# Sequence changes in a minibinder against a DUF6265 protein

The target is a DUF6265 domain-containing protein from Sphingomonadales.

Target sequence: MRLLPATLLLLATLAAGPATAQETRSAPPGHQPPPAQVAQLGWLAGSWVGEGIDGAPASETYSAPAGGIVAGHFVQTDGAGSVAFMEVVQIAQAGESLVYRLKHFGADLTGWEDKEQVVSFPLVAAEDGALYFDGLTLRRDGPDGLLSAVLVRGDDGTTQEYVFRYRRTAGG

Starting binder sequence: EIKLSEMTFEQKKEYLKLMFLLYFLLRDYDEAVASGKASPEAIEALRRLVRETAAGMEELAQTLKPDNREKALRLAASARARVA

In silico complex, binder last:
């Protein structure tokens, strides 16, 4: 049985919002990532704000495509005006397809992962205004909304889906 | 289940860090093993990172109230067993 820490389970039950239908998709064994081009991701660019862990403010920001990547970041606050943690994100061209990569950092930008360790999610499907990576989804949620979702597996074999519903902000 | 409401803010931050690290390291470990394409050195590096992260969880557990401590220790033990 795979361990899912209770904090991840708690995150799934809090202000990120439970999904009424599963937002994430998983790659079946032997799946070949479908063709997609980073240059087509202009729709994702901008700054997106909403609620995350414990209802505390969270945000994601993505650059316009350049140099074969979209660069970005995620910030989770603690609800008291401080940063709890953040992520640096890259959506990169991976051959004919895409991969979503990230690393985690504390508020002081001290990294969590080792130097060479990167968390990666290969592409499963791409649709107009939606990217389904293996266990991570980015899709439009109306004209000014972005939905971000991540699937995590519990230590009791259950899966938990954390859904963040964002709106675009003037900063981006 | 871990009760975050029984943790201080600093304990909660450390727990989240260790829990996310464990989950994604174990996912990478499973993928590396299942693919058959990862080198033995890459797999051993993942095992080492899991053990180091589990050790951090064990250390955090010693600061937690008894119910959360037991649950955190079980998480660490399960992670160690998974990569044993």
């Amino acid at each position: 049985m795979r361990l899912l820490p209770a904090t991840l389970l708690l995150l799934a039950t809090l202000a990120a919002g439970p999904a009424t239908a599963q937002e994430t998709r998983s790659a079946p064994p032997g799946h070949q990532p479908p063709p997609a081009q980073v240059a087509q991701l202009g729709w994702l660019a901008g700054s997106w704000v909403g609620e995350g862990i414990d209802g505390a403010p969270a945000s994601e920001t993505y650059s316009a495509p350049a140099g074969g990547i979209v660069a970005g970041h995620f910030v989770q606050t603690d609800g008291a005006g401080s940063v709890a943690f953040m992520e640096v994100v890259q959506i990169a061209q991976a051959g004919e397809s895409l991969v979503y990569r990230l690393k985690h950092f504390g508020a002081d930008l001290t990294g969590w992962e080792d130097k060479e360790q990167v968390v990666s999610f290969p592409l499963v499907a791409a649709e107009d205004g939606a990217l389904y990576f293996d266990g991570l989804t980015l899709r439009r949620d109306g004209p000014d909304g972005l939905l971000s979702a991540v699937l995590v597996r519990g230590d009791d074999g259950t899966t938990q889906e954390y859904v963040f519903r964002y709106r675009r902000t003037a900063g981006g | 289940e871990i009760k975050l409401s029984e943790m201080t803010f600093e304990q909660k931050k450390e727990y989240l860090k260790l829990m996310f690290l464990l989950y994604f390291l174990l996912r990478d470990y499973d993928e590396a093993v299942a693919s058959g394409k990862a080198s033995p050195e890459a797999i051993e590096a993942l095992r080492r990172l899991v053990r180091e992260t589990a050790a951090g969880m064990e250390e955090l557990a010693q600061t937690l109230k008894p119910d959360n401590r037991e649950k955190a220790l079980r998480l660490a033990a399960s992670a160690r067993a998974r990569v044993a």

Every structure and outcome here is a computed prediction, and none has been measured.

## F24R

Does F24R make the binder bind the target better?

Result: No, it is predicted to bind far worse. On the binder's first helix, F24 rests against target H104, V119 and F121. With arginine there, the binder cannot be placed reliably, probably because a charged group suits this largely nonpolar patch poorly. F24 stays.

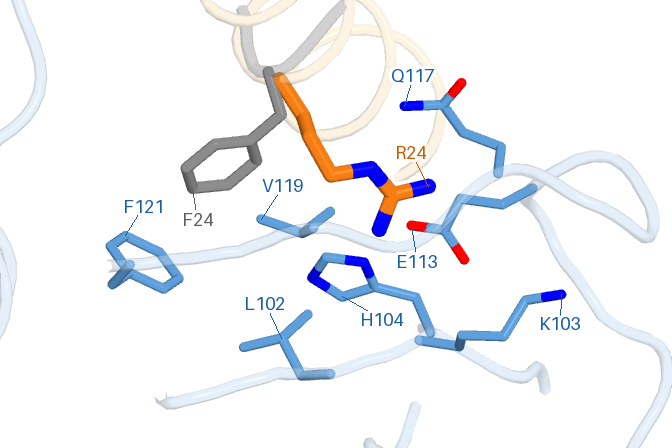
F24R laid onto the earlier pose near target H104, V119 and F121, with the old side chain gray, the new one orange and target residues blue. Each close-up shows one of several predicted models, with close polar atoms joined by dashes; a bond that most other predictions lack is treated as absent in the text.

## R74E

Is R74E likely to be harmful to binding?

Result: No, it is predicted to be neutral. Neither side chain at this third-helix position keeps hold of the target. The pose shifts, moving binder L75 off target D155 and bringing binder E31 near the similarly charged target D134, at no evident cost. The working design keeps R74.

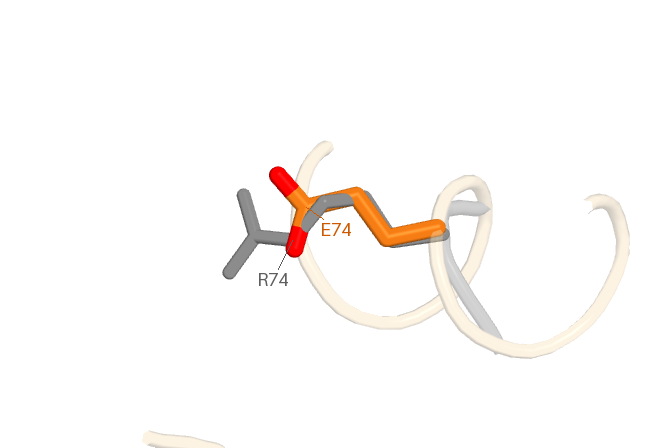
R74E, with no target residue near enough to draw.

## I2L

Does I2L hurt binding?

Result: No, predicted binding is essentially unchanged. Binder I2 lies in a loop with no lasting target contact, and leucine only grazes target A6. Exchanging such similar side chains seems to add little, and I2 remains.

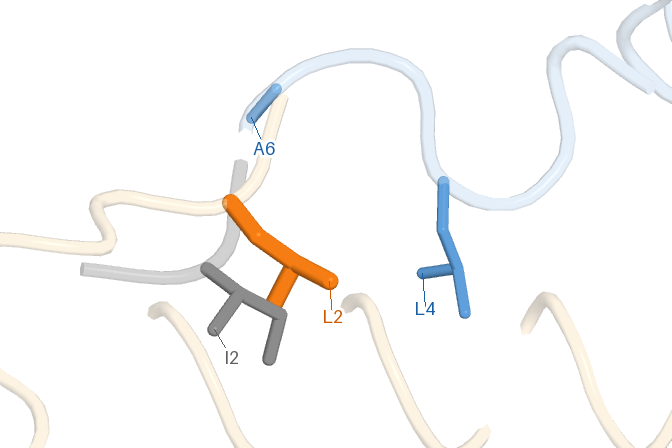
I2L with target L4 and A6.

## K17V

Is the K17V design predicted to be the better binder here?

Result: No, it is predicted to be far worse. Binder K17, on the first helix, lies against target W112, while the valine design has no dependable placement. Valine may be too short to reach the tryptophan ring, and its branching near the backbone also suits helices poorly. K17 stays.

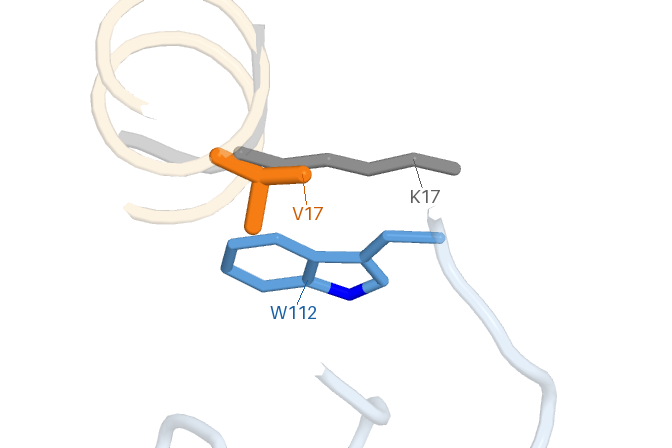
K17V laid onto the earlier pose, beside target W112.

## R27F

Is the R27F design a poorer binder than the working design?

Result: Yes, it is expected to be poorer. From the first helix, binder R27 leans on target F121 and hydrogen-bonds to the backbone of target S120. With phenylalanine, the binding position becomes uncertain. A ring could offer packing but cannot donate that hydrogen bond, which may explain the decline. R27 is kept.

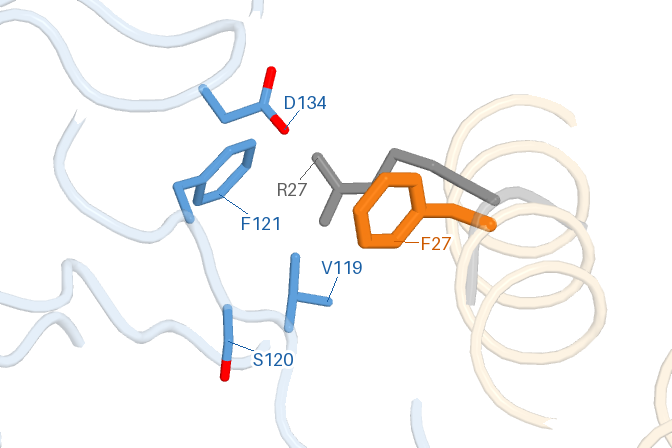
R27F with target V119, S120, F121 and D134.

## F20G

Judge the F20G design: does binding drop?

Result: Yes, predicted binding drops. Binder F20, on the first helix, meets the rings of target F85 and W112, and the glycine design yields no trustworthy arrangement. Glycine removes the aromatic surface and tends to loosen helices, so either effect could contribute. F20 stays.

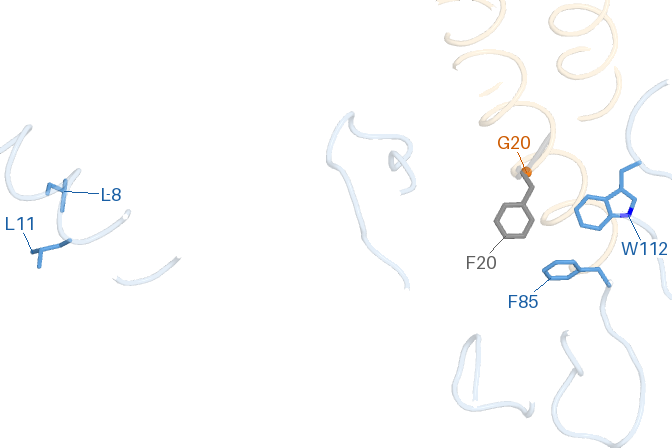
F20G with target L8, L11, F85 and W112.

## L4F and M19F

Do L4F and M19F together improve binding?

Result: No, predicted binding stays about the same. Neither binder position, 4 in a loop or 19 on the first helix, engages the target steadily before or after. Elsewhere, binder L75 leaves target D155. The new rings apparently find no useful partner, and neither is kept.

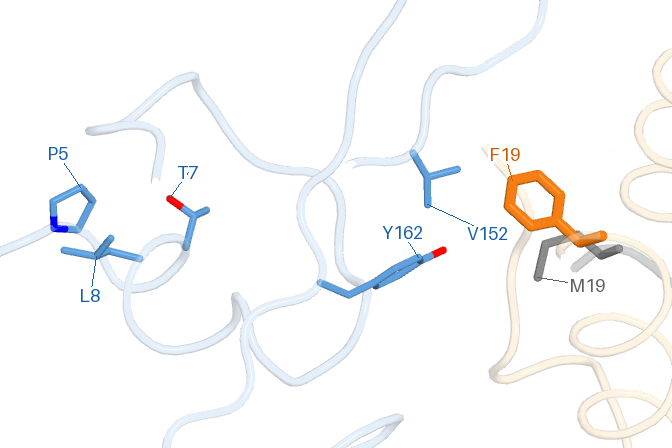
M19F with target P5, T7, L8, V152 and Y162.

## M19Q

Is M19Q likely to harm binding?

Result: No, it is predicted to be beneficial. Where methionine has no steady partner, binder Q19 fits against target V152 and Y162 and hydrogen-bonds to target Q160, Y162 and the R153 backbone. An amide both donates and accepts hydrogen bonds, which plausibly suits these polar groups on the target's strands.

The pose also shifts. Binder L4 reaches target D54, binder Y23 meets target L151, and binder R27 hydrogen-bonds to the backbone of target D134, while binder L49 and L75 release target D114 and D155, respectively. M19Q enters the working design.

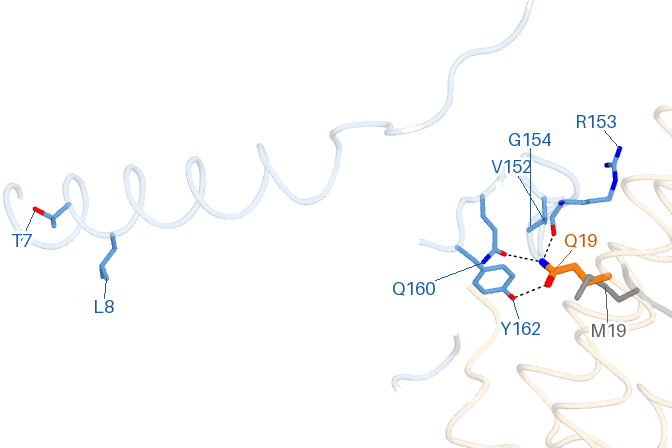
M19Q with target V152, R153, Q160 and Y162.

## I2L and Q19F

Do I2L and Q19F together hurt binding?

Result: Yes, they hurt predicted binding. The pose moves, and binder position 2 trades a faint touch on target D155 for contact with target T7. Binder F19 lies against target L4, P5 and L8, without glutamine's hydrogen bonds, and binder L16 loses target Y162. The missing bonds are a plausible cause, though this pair cannot separate the two changes. Neither is kept.

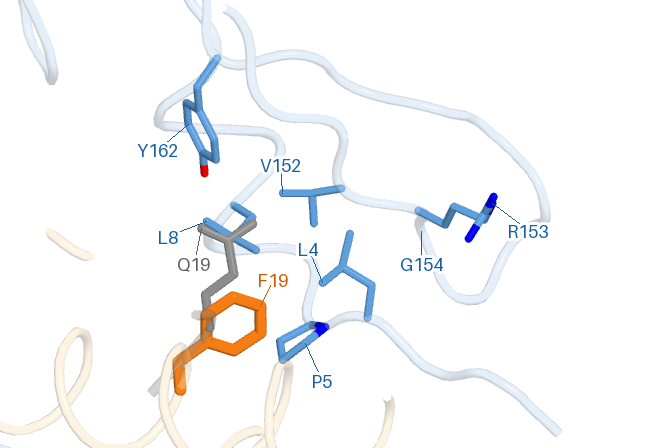
Q19F with target L4, P5, L8, V152, R153 and Y162.

## R82E

Is the R82E design predicted to be the better binder?

Result: Yes, it is predicted to be better. On the third helix, binder R82 puts a positive charge near target R153. Glutamate turns that likely repulsion into a salt bridge, which probably explains the gain. Binder R74 and L75 also pick up target D156 and G154, respectively. R82E is carried forward.

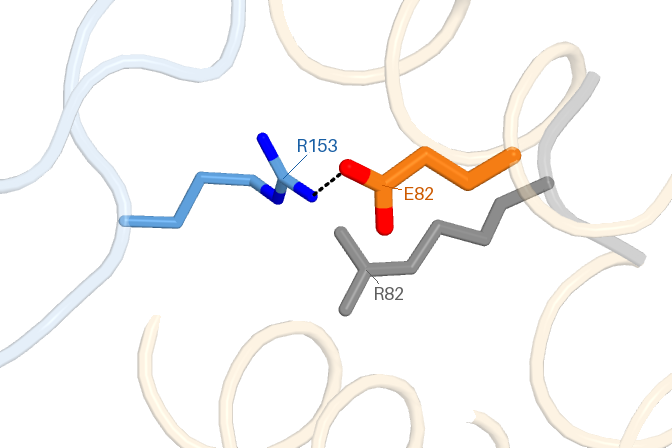
R82E with target R153.

## Q19F

Does Q19F alone make a poorer binder than the working design?

Result: Yes, it is computed to be poorer. Binder F19 still touches target V152 and R153, but the hydrogen bonds to target R153, Q160 and Y162 disappear, and binder L16 parts from target Y162. Packing alone seems unable to replace the amide's bonds. Q19 stays.

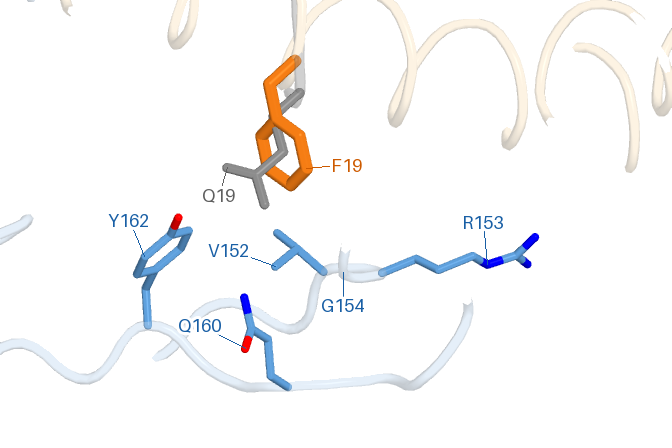
Q19F with target V152, R153, Q160 and Y162.

## K17R and E82Q

Judge K17R together with E82Q: does binding drop?

Result: No, predicted binding holds steady. Binder R17 lies against target W112 as lysine does, and binder Q82 replaces the salt bridge to target R153 with a hydrogen bond. Perhaps position 17 mainly needs length and position 82 a compatible polar group, although the two changes could offset each other. K17 and E82 remain.

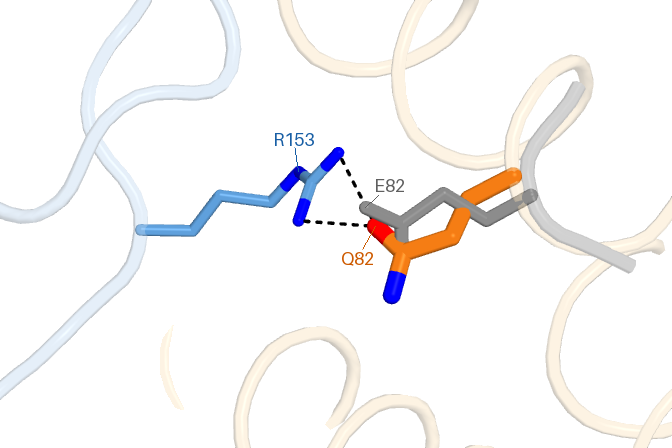
E82Q with target R153.

## Q19L

Does Q19L make the binder bind better?

Result: No, it is predicted to bind far worse. Binder L19 merely brushes target R153, losing glutamine's packing and hydrogen bonds. Binder L4, F9 and L16 also lose contacts, though binder I2 and L21 gain some. Leucine lacks the amide and has less reach than phenylalanine, which may explain the steeper fall. Q19 is retained.

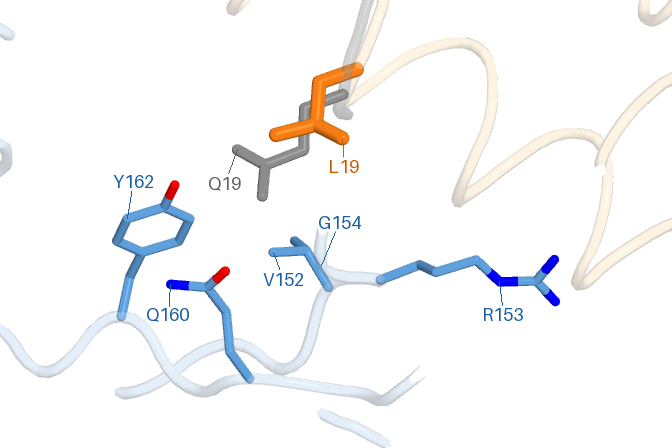
Q19L with target V152, R153, Q160 and Y162.

## L75M

Is L75M likely to be harmful?

Result: No, it is predicted to be beneficial. On the third helix, binder L75 touches target G154, while methionine reaches target R153 as well. Its longer, flexible chain probably follows this surface more closely. L75M joins the working design.

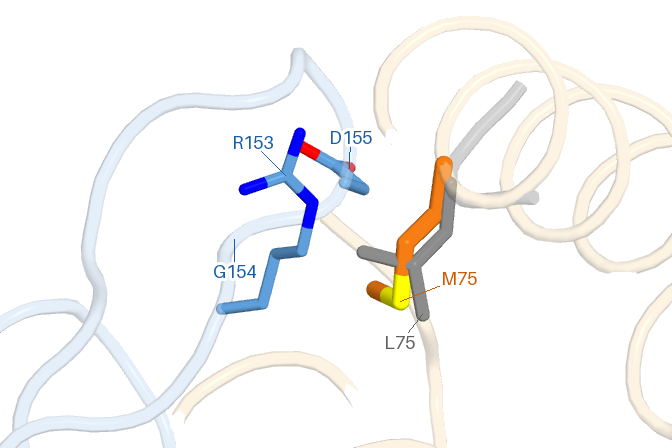
L75M with target R153, G154 and D155.

## E1G and L16M

Do E1G and L16M together hurt binding?

Result: No, they help predicted binding. In the binder's opening loop, E1 makes a backbone hydrogen bond to target D155. G1 only skims that residue, and the backbone of binder I2 takes over the bond. On the first helix, binder M16 keeps leucine's partners, target I53 and Y162.

As the pose shifts, binder F9 exchanges target S82 for target I53 and D54, while binder L4 and F20 leave target D54 and I53, respectively. These contacts do not clearly explain the gain, and neither change can be credited alone. Both are kept.

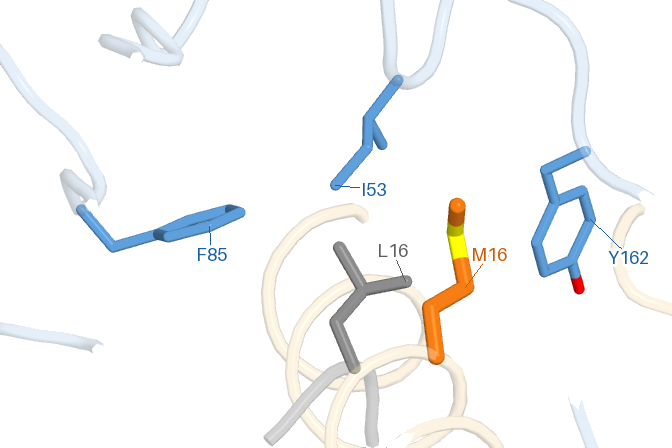
L16M with target I53, F85 and Y162.

## E1G, L16M, M19Q, L75M and R82E together

The best design overall carries these changes and is predicted to bind far better than the start.

Final binder sequence: GIKLSEMTFEQKKEYMKLQFLLYFLLRDYDEAVASGKASPEAIEALRRLVRETAAGMEELAQTLKPDNREKALRMAASARAEVA

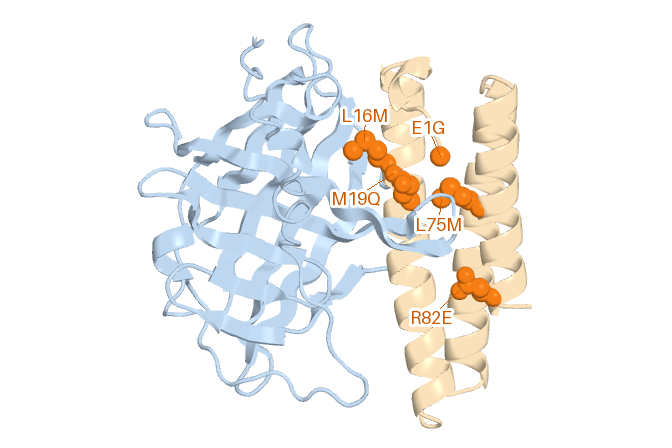
The final complex, with the target pale blue, the binder pale orange and side chains that differ from the start as orange spheres.

## What does this target want from a binder?

The predictions favor an interface carried by the binder's first helix. They prefer aromatic rings at binder positions 20 and 24, which finish against target V119, F121 and V150, and a long side chain at 17 against target W112. They also favor hydrogen bonding from binder Q19 to target R153, Q160 and Y162, and from binder R27 to the target backbone at S120 and D134. Binder F9 and M16 cover target I53, and binder K12 pairs with target D54, though none of these is tested alone.

On the third helix, the predictions favor side chains that suit target R153: flexible methionine at binder position 75 and glutamate, or possibly glutamine, at 82. In the binder, they argue against arginine at 24 or 82, nonpolar side chains at 19, phenylalanine at 27, and shrinking 17 to valine or 20 to glycine.